# Review of a nanobody against a DUF7661 domain-containing protein

The target was a DUF7661 domain-containing protein from a Rhodocyclaceae bacterium.

Target sequence: MAEPWRARFDLFGRLIEVVQSGSGAWAAYLLGNEGKRRLADDIRIPAEVPAEGLAAWLDDTFHEWATPRRPAVRRVDEGGS

Starting nanobody, numbered sequentially along the chain: QVQLQESGGGLVQSGGSLRLSCAASRNIDDLYAVGWYRQAPGNQRELVASITRHDFTNYVDSVKGRFTISRDIAENTVYLQMNSLNPEDTAVYYCKGVEFRRGKGYEYWGKGTQVTVSS

Co-folded model of the target and the binder:
């Protein structure tokens, strides 16, 4: 079975995982301690944003959470950011 | 409020070209993204192409290499250049704009423009 596309981001100190469904829709999850994952219903990524644009969308949408020590969203999984 | 108006549709022969326009009532930089969707009779509406304000673009596989989406901020318009058209591209094409404030999304749709490709 093909695995759905996914990536993890450091959203200004909050670890999240973004998963693309078979329909192309995005779902975002907050990754908590002890391996718990919760759907982040306040993170609603539009279908118009492609995978390579996810960090930019997150950064713009939640920019008020930026701090001098965490000024930008960055990708943090094995896929390379 | 953002109002979107499509134009440029029509009847064209297979192999031909059309350029669709989506004119916005406000500065298109206020929209995070603009997408072109299409719906043929009996089908669901599908995303064809999109562009974000950071110029990330996406295309459905069936139009890659044939269609190009672009923005003209000075004219407040998003374009879809459609080349090498074939009858399977026949559909009503809709422009959609997406705006975000503090993680909340707002979407705006045009009324659609018909594209008909004859064999």
């Amino acid at each position: 079975m093909a695995e759905p596309w996914r990536a993890r981001f450091d959203l200004f100190g909050r670890l999240i995982e973004v998963v693309q469904s078979g329909s192309g829709a995005w779902a975002a999850y907050l990754l908590g301690n002890e391996g718990k994952r919760r759907l982040a219903d306040d993170i609603r990524i539009p279908a118009e944003v492609p995978a390579e644009g996810l960090a930019a969308w997150l950064d713009d949408t939640f920019h008020e959470w930026a701090t001098p020590r965490r000024p930008a969203v960055r990708r943090v999984d094995e896929g390379g950011s | 409020q953002v109002q979107l108006q499509e134009s440029g549709g029509g009847l064209v022969q297979s192999g031909g070209s059309l350029r669709l326009s989506c004119a916005a009532s406000r500065n298109i930089d206020d929209l995070y993204a603009v997408g072109w969707y299409r719906q043929a009779p009996g089908n669901q509406r599908e995303l064809v192409a999109s562009i974000t304000r950071h110029d990330f673009t996406n295309y459905v596989d069936s139009v890659k290499g044939r269609f190009t989406i672009s923005r003209d901020i000075a004219e407040n318009t998003v374009y879809l250049q459609m080349n090498s058209l074939n009858p399977e591209d026949t559909a009503v094409y809709y422009c959609k704009g997406v705006e975000f404030r503090r993680g909340k999304g707002y979407e705006y749709w045009g009324k659609g423009t018909q594209v008909t490709v004859s064999s």

The structures and binding outcomes described here were all predicted by computation, not measured.

## The CDR3 loop

The first trial changed the binder's valine 98 to threonine, a predicted regression from the starting design. Both side chains rested on the target's Pro46, but the binder's framework residues Tyr37 and Leu47 no longer packed against the target's Glu48. Threonine has a hydroxyl in place of one of valine's methyl groups, which probably suited the nonpolar proline ring less well. Valine stayed.

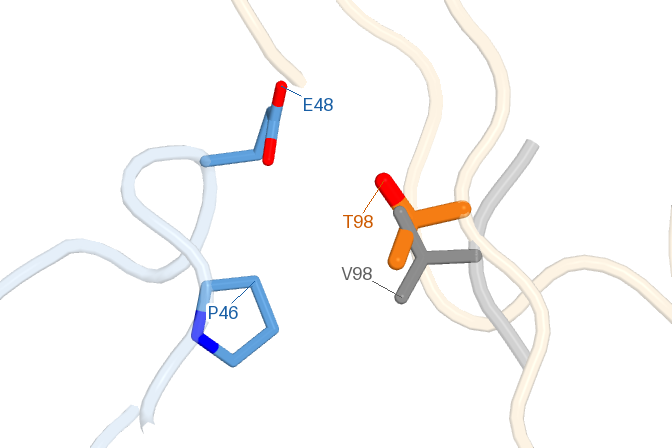
Valine 98 to threonine beside the target's Pro46 and Glu48, with the old side chain gray, the new one orange and target residues blue. In every panel, a dashed line is a polar contact in that particular model; only those that persist from model to model count as bonds in the text.

The next swap, glycine 103 to valine in CDR3, was predicted to make binding stronger. Glycine had only grazed the target's Asp42 and Thr61, and valine only grazed Asp42 and Arg44. Elsewhere, the binder's Tyr32 gained a hydrogen bond to the target's Asp60, and its Arg102 bonded to the target's Thr61 backbone. Binder Phe100 left the target's Pro46 and met Thr61, while the framework's packing on target Glu48 was lost. Valine may have worked indirectly, by restricting a flexible loop. This design became the running best.

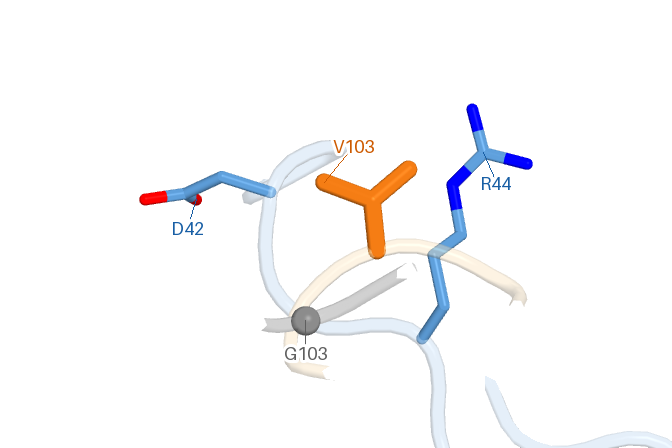
Glycine 103 to valine near the target's Asp42 and Arg44, with the old binder laid onto the new pose.

Introduced into this binder, phenylalanine 100 to threonine was a predicted improvement. The ring had lain against the target's Asp60 and Thr61, whereas threonine packed on Trp57 and hydrogen-bonded to Trp57 and Thr61. The binder's Tyr32, Thr52 and His54 gave up some contact. Either the new bonds or relief from a bulky ring could have explained the gain. Thr100 joined Val103 in the running best.

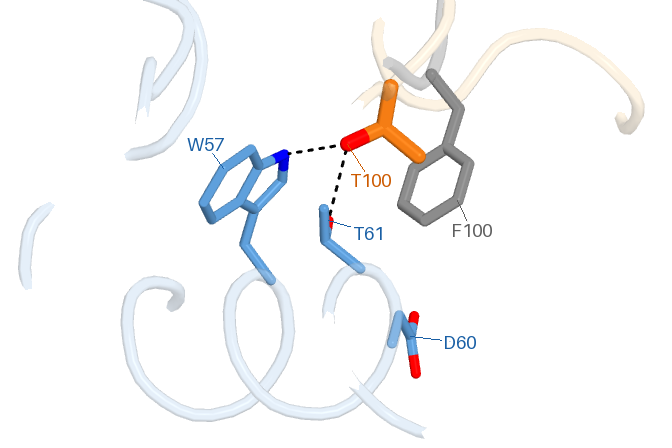
Phenylalanine 100 to threonine among the target's Trp57, Asp60 and Thr61.

## CDR2 and the tip of CDR3

Once the binder's phenylalanine 56 was changed to tyrosine, the modelled interaction was preserved as in the running best. Both rings, projecting from CDR2, covered the target's Pro50, Glu52 and Gly53, where a loop runs into a helix. The added hydroxyl found no new partner, and phenylalanine was retained.

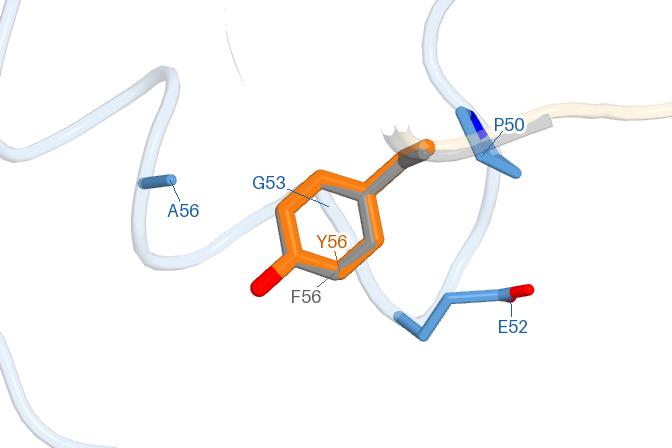
Phenylalanine 56 to tyrosine against the target's Pro50, Glu52 and Gly53.

Arginine 102 to lysine, in CDR3, brought no real predicted change from the running best. Arginine had packed on the target's Thr61 and Phe62, formed a salt bridge with Glu64 and made a backbone-to-backbone hydrogen bond with Arg44. Lysine engaged only Glu64 but kept the salt bridge, suggesting that the charge pairing mattered more than the rest. Arginine remained.

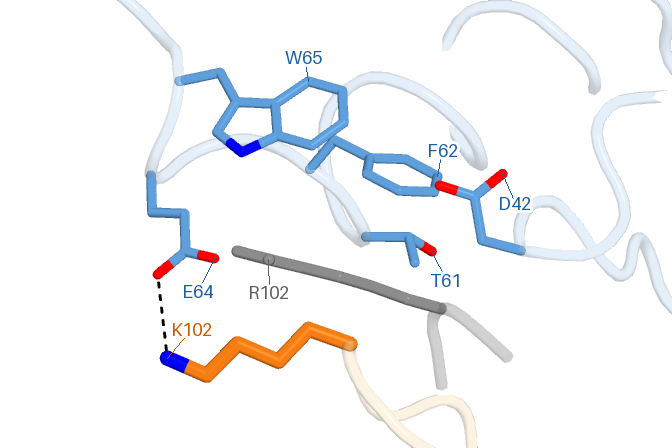
Arginine 102 to lysine near the target's Thr61, Phe62 and Glu64.

Changing the binder's phenylalanine 56 to leucine was expected to weaken binding. Leucine still reached the target's Pro50 and Glu52, but not Gly53. The binder's His54 also lost the target's Ala56, although its Arg102 picked up Trp65. Glycine leaves the backbone exposed, and a flat ring probably covered that surface better than a branched chain. The swap was dropped.

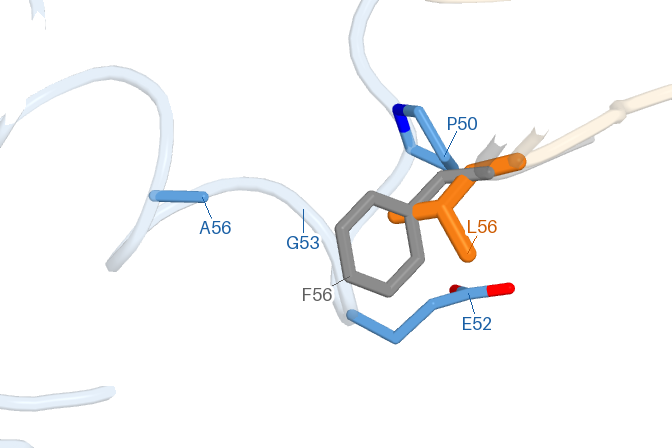
Leucine in place of phenylalanine 56, with the target's Pro50, Glu52, Gly53 and Ala56.

At the same binder position, phenylalanine 56 to asparagine was a predicted setback. Of the target's Pro50, Glu52 and Gly53, the small polar amide kept only Pro50. With tyrosine tolerated and leucine disfavored, the pattern pointed to a need for a broad aromatic face. Phe56 stayed.

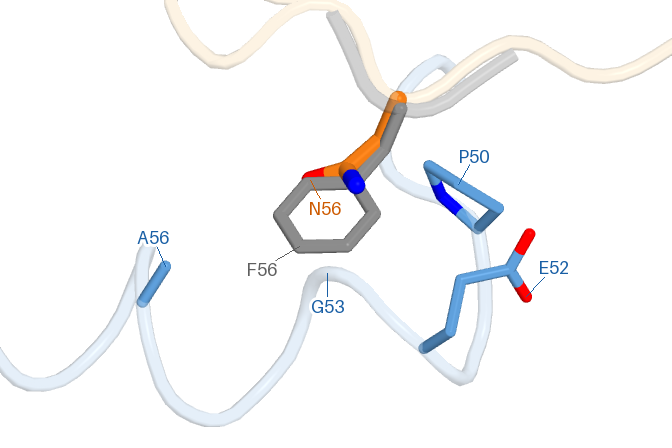
Asparagine in place of phenylalanine 56, with the target's Pro50, Glu52 and Gly53.

## Around the target's Glu48 and Trp57

With glycine 35 changed to alanine in CDR1, the computed interaction held about level. Both residues made only glancing contact with the target's Glu48. The binder's His54 gained packing on the target's Asp60, while its Thr100 lost the hydrogen bond to Thr61. A methyl group apparently fitted without adding anything, so glycine was kept.

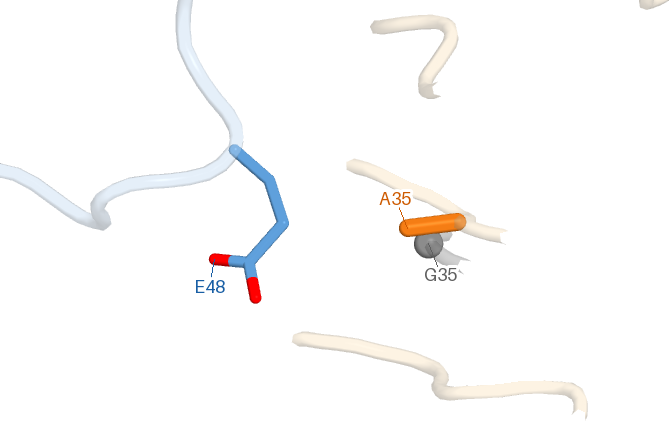
Glycine 35 to alanine next to the target's Glu48.

Tyrosine 32 to leucine, also in CDR1, was a large predicted regression. Tyrosine had spanned the target's Val49, Trp57 and Asp60 and hydrogen-bonded to the Trp57 backbone. Leucine kept only the packing on Trp57. The binder's Thr100 also lost its bonds to the target's Trp57 and Thr61, and its Arg102 came off Phe62, though His54 gained packing on target Asp60. Tyrosine seemed both to anchor this patch and to support CDR3, and it stayed.

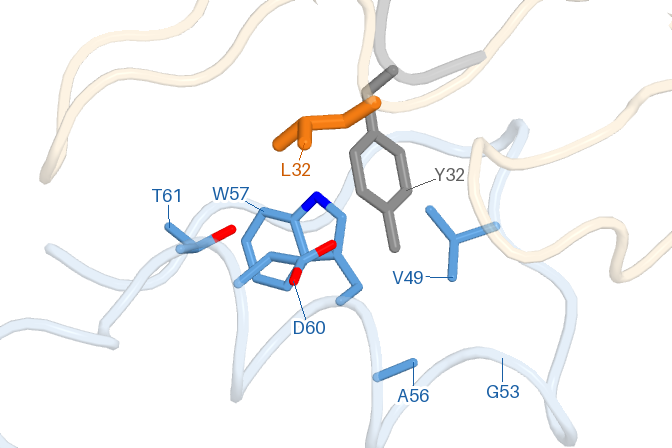
Tyrosine 32 to leucine against the target's Val49, Trp57 and Asp60.

Threonine 52 to serine in CDR2 was predicted to make binding weaker. Threonine had lightly brushed the target's Glu48, Val49 and Pro50, and serine brushed only Pro50. The binder's Thr100 lost its bond to the target's Thr61, but its Tyr32 bonded to Asp60 and its Ala33 and Tyr37 gained packing on Glu48. The contacts therefore did not clearly explain the decline, though threonine's methyl may have filled useful space. The running best was unchanged.

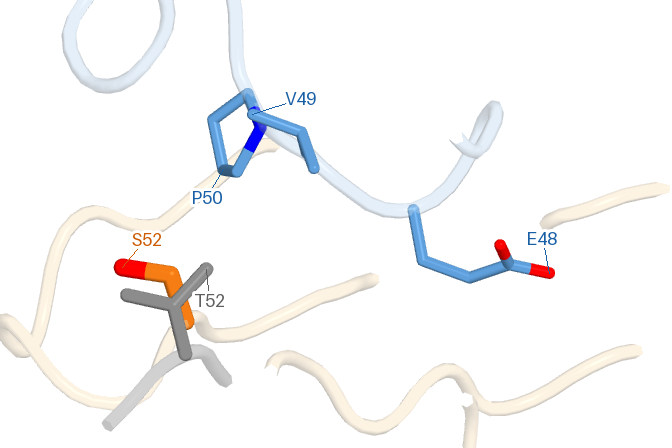
Threonine 52 to serine beside the target's Glu48, Val49 and Pro50.

In the binder's CDR1, glycine 35 to arginine was a severe predicted setback. The variant could not be placed reliably on the target, so its contacts were unknown. Glycine had sat at the edge of the target's Glu48, which might seem to invite a positive charge. However, the binder's Lys96 already paired with that glutamate, and a site that accepted alanine probably lacked room for arginine. The swap was discarded.

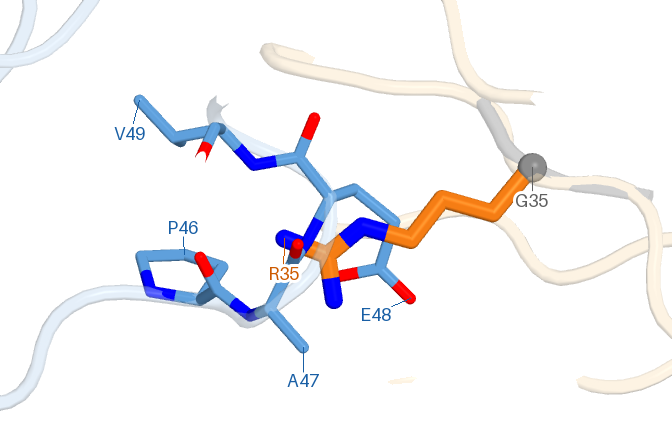
Glycine 35 to arginine near the target's Pro46 to Val49, with the variant laid onto the earlier design's pose.

Once serine 50 in CDR2 became aspartate, the modelled interaction was badly undermined, and no dependable bound arrangement emerged. Serine had packed against the target's Glu48 and hydrogen-bonded to its backbone. Aspartate cannot normally donate such a bond and would have put a negative charge beside the glutamate, both plausible causes. Serine was retained.

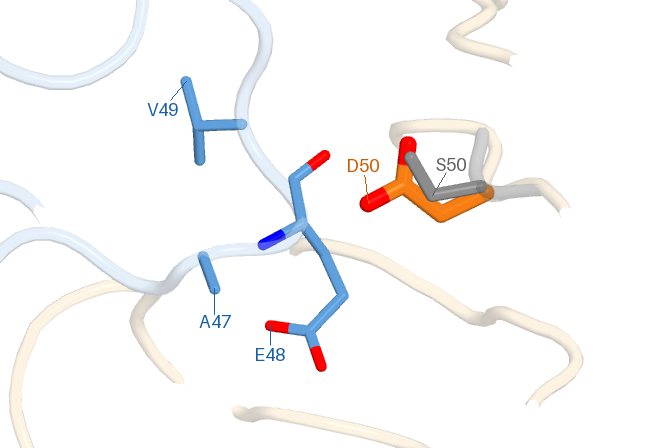
Serine 50 to aspartate near the target's Ala47, Glu48 and Val49, with the variant laid onto the earlier design's pose.

Valine 98 to asparagine in CDR3 was a predicted step back from the running best. Valine had packed on the target's Pro46 and Glu48, while asparagine kept Pro46 and hydrogen-bonded to Glu48. The binder's Thr52 gained packing on the target's Val49, but its Thr100 lost the bonds to Trp57 and Thr61. As with threonine here, a polar group seemed a poor substitute for nonpolar packing, even when it found a partner. Val98 remained.

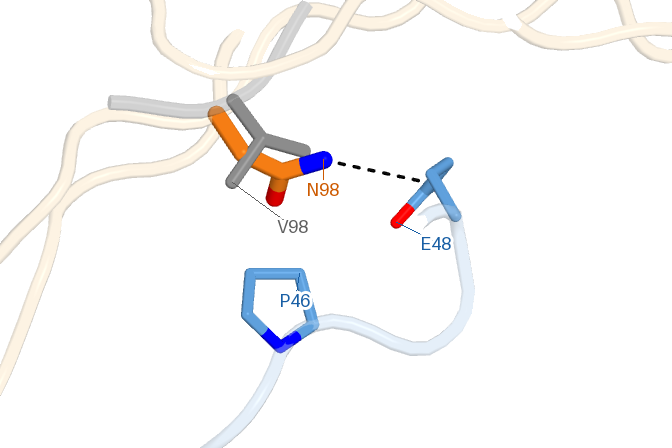
Valine 98 to asparagine against the target's Pro46 and Glu48.

Changing the binder's threonine 100 to glycine was expected to make binding neither stronger nor weaker. Threonine's packing and hydrogen bonds at the target's Trp57 and Thr61 gave way to a faint touch on Trp57. Meanwhile, the binder's Thr52 gained packing on the target's Val49, and its His54 on Asp60. This suggested that the earlier gain at position 100 owed more to removing phenylalanine than to threonine's bonds. Threonine was kept.

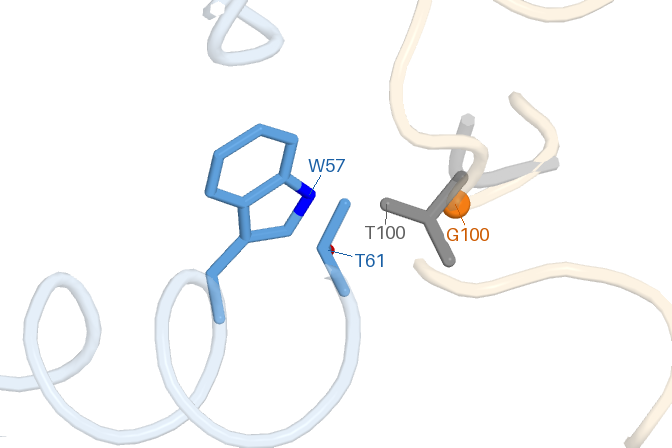
Threonine 100 to glycine near the target's Trp57 and Thr61.

Introduced into CDR1, tyrosine 32 to tryptophan was a major predicted setback. The larger ring kept the target's Val49, Trp57 and Asp60, added Ala56 and hydrogen-bonded to Asp60, but the bond to the Trp57 backbone disappeared. The binder's His54 lost the target's Ala56, while its Tyr37 regained packing on Glu48. Leucine had also lacked that backbone bond, so tyrosine's exact shape and hydroxyl probably counted for more than the extent of contact. Tyr32 stayed.

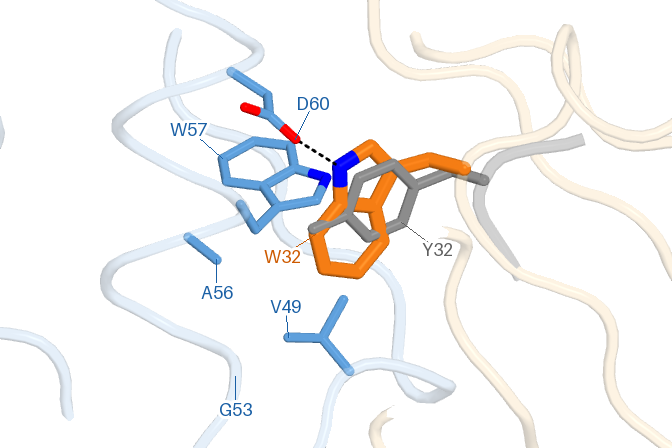
Tyrosine 32 to tryptophan among the target's Val49, Ala56, Trp57 and Asp60.

## The returning side of CDR3

With the binder's glycine 105 changed to asparagine, the predicted interaction was strengthened. Glycine had made no lasting contact, whereas asparagine hydrogen-bonded to the target's Arg44 backbone and packed on Pro46. The binder's Thr52 gained packing on the target's Val49 and its Arg102 on Trp65, while its Thr100 traded a bond to target Thr61 for packing. The amide probably helped by fastening an unused part of CDR3 to the target's loop. Asn105 entered the running best.

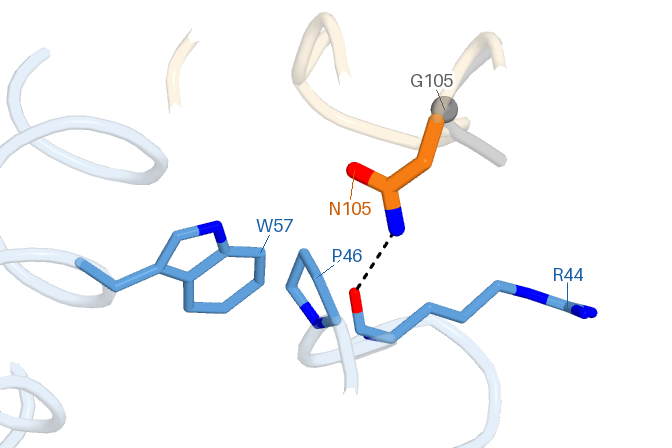
Glycine 105 to asparagine beside the target's Arg44, Pro46 and Trp57.

Next door, the binder's lysine 104 to arginine made no appreciable predicted difference. Neither side chain held a contact with the target, so exchanging one positive residue for another had little to act on. Lysine remained.

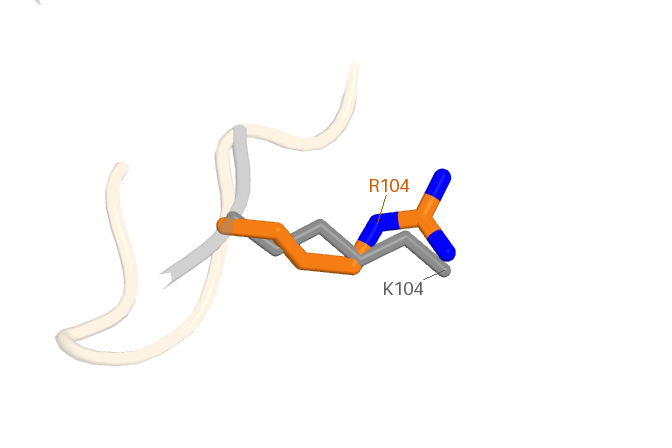
Lysine 104 to arginine, with no target residue close enough to be drawn.

## What this target wants from a binder

The best design overall carried glycine 103 to valine, phenylalanine 100 to threonine and glycine 105 to asparagine. It was predicted to bind far better than the starting nanobody, with a confidently modelled interface.

Its sequence: QVQLQESGGGLVQSGGSLRLSCAASRNIDDLYAVGWYRQAPGNQRELVASITRHDFTNYVDSVKGRFTISRDIAENTVYLQMNSLNPEDTAVYYCKGVETRRVKNYEYWGKGTQVTVSS

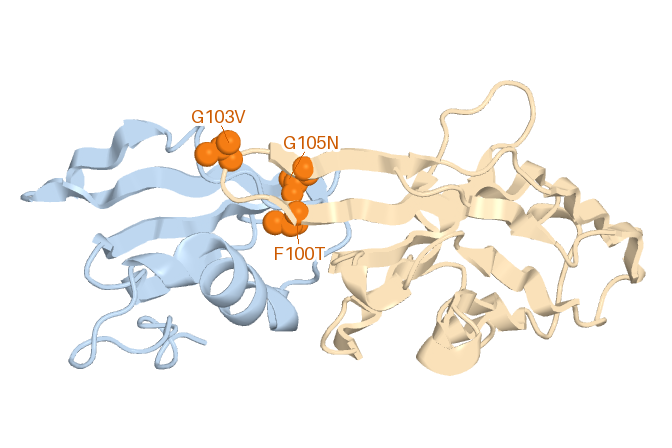
The whole final complex, with the target pale blue, the binder pale orange and the side chains that differ from the start as orange spheres.

The predictions favored a binder that gripped both the target's loop from Arg44 to Pro50 and the helical surface beyond it. On the helical side, they called for tyrosine at binder position 32, bonded to the target's Trp57 backbone, and an aromatic ring at 56 over the target's Pro50, Glu52 and Gly53. The binder's His54 bonded to the target's Asp60, though it was never varied.

The target's Glu48 was held by the binder's Tyr37, Ser50 and Lys96, of which only Ser50 was tested. Nearby, the models preferred glycine or alanine at binder position 35, threonine over serine at 52, and nonpolar valine at 98 against the target's Pro46.

In CDR3, they favored a small residue at 100, valine over glycine at 103, and asparagine at 105 to reach the target's Arg44 backbone. Either arginine or lysine served at binder position 102, opposite the target's Glu64.

The largest predicted losses came from replacing the binder's Tyr32, or from putting arginine at 35 or aspartate at 50 beside the target's Glu48. Nonaromatic residues at 56 and polar ones at 98 were also worth avoiding. Added contacts alone did not guarantee better predicted binding.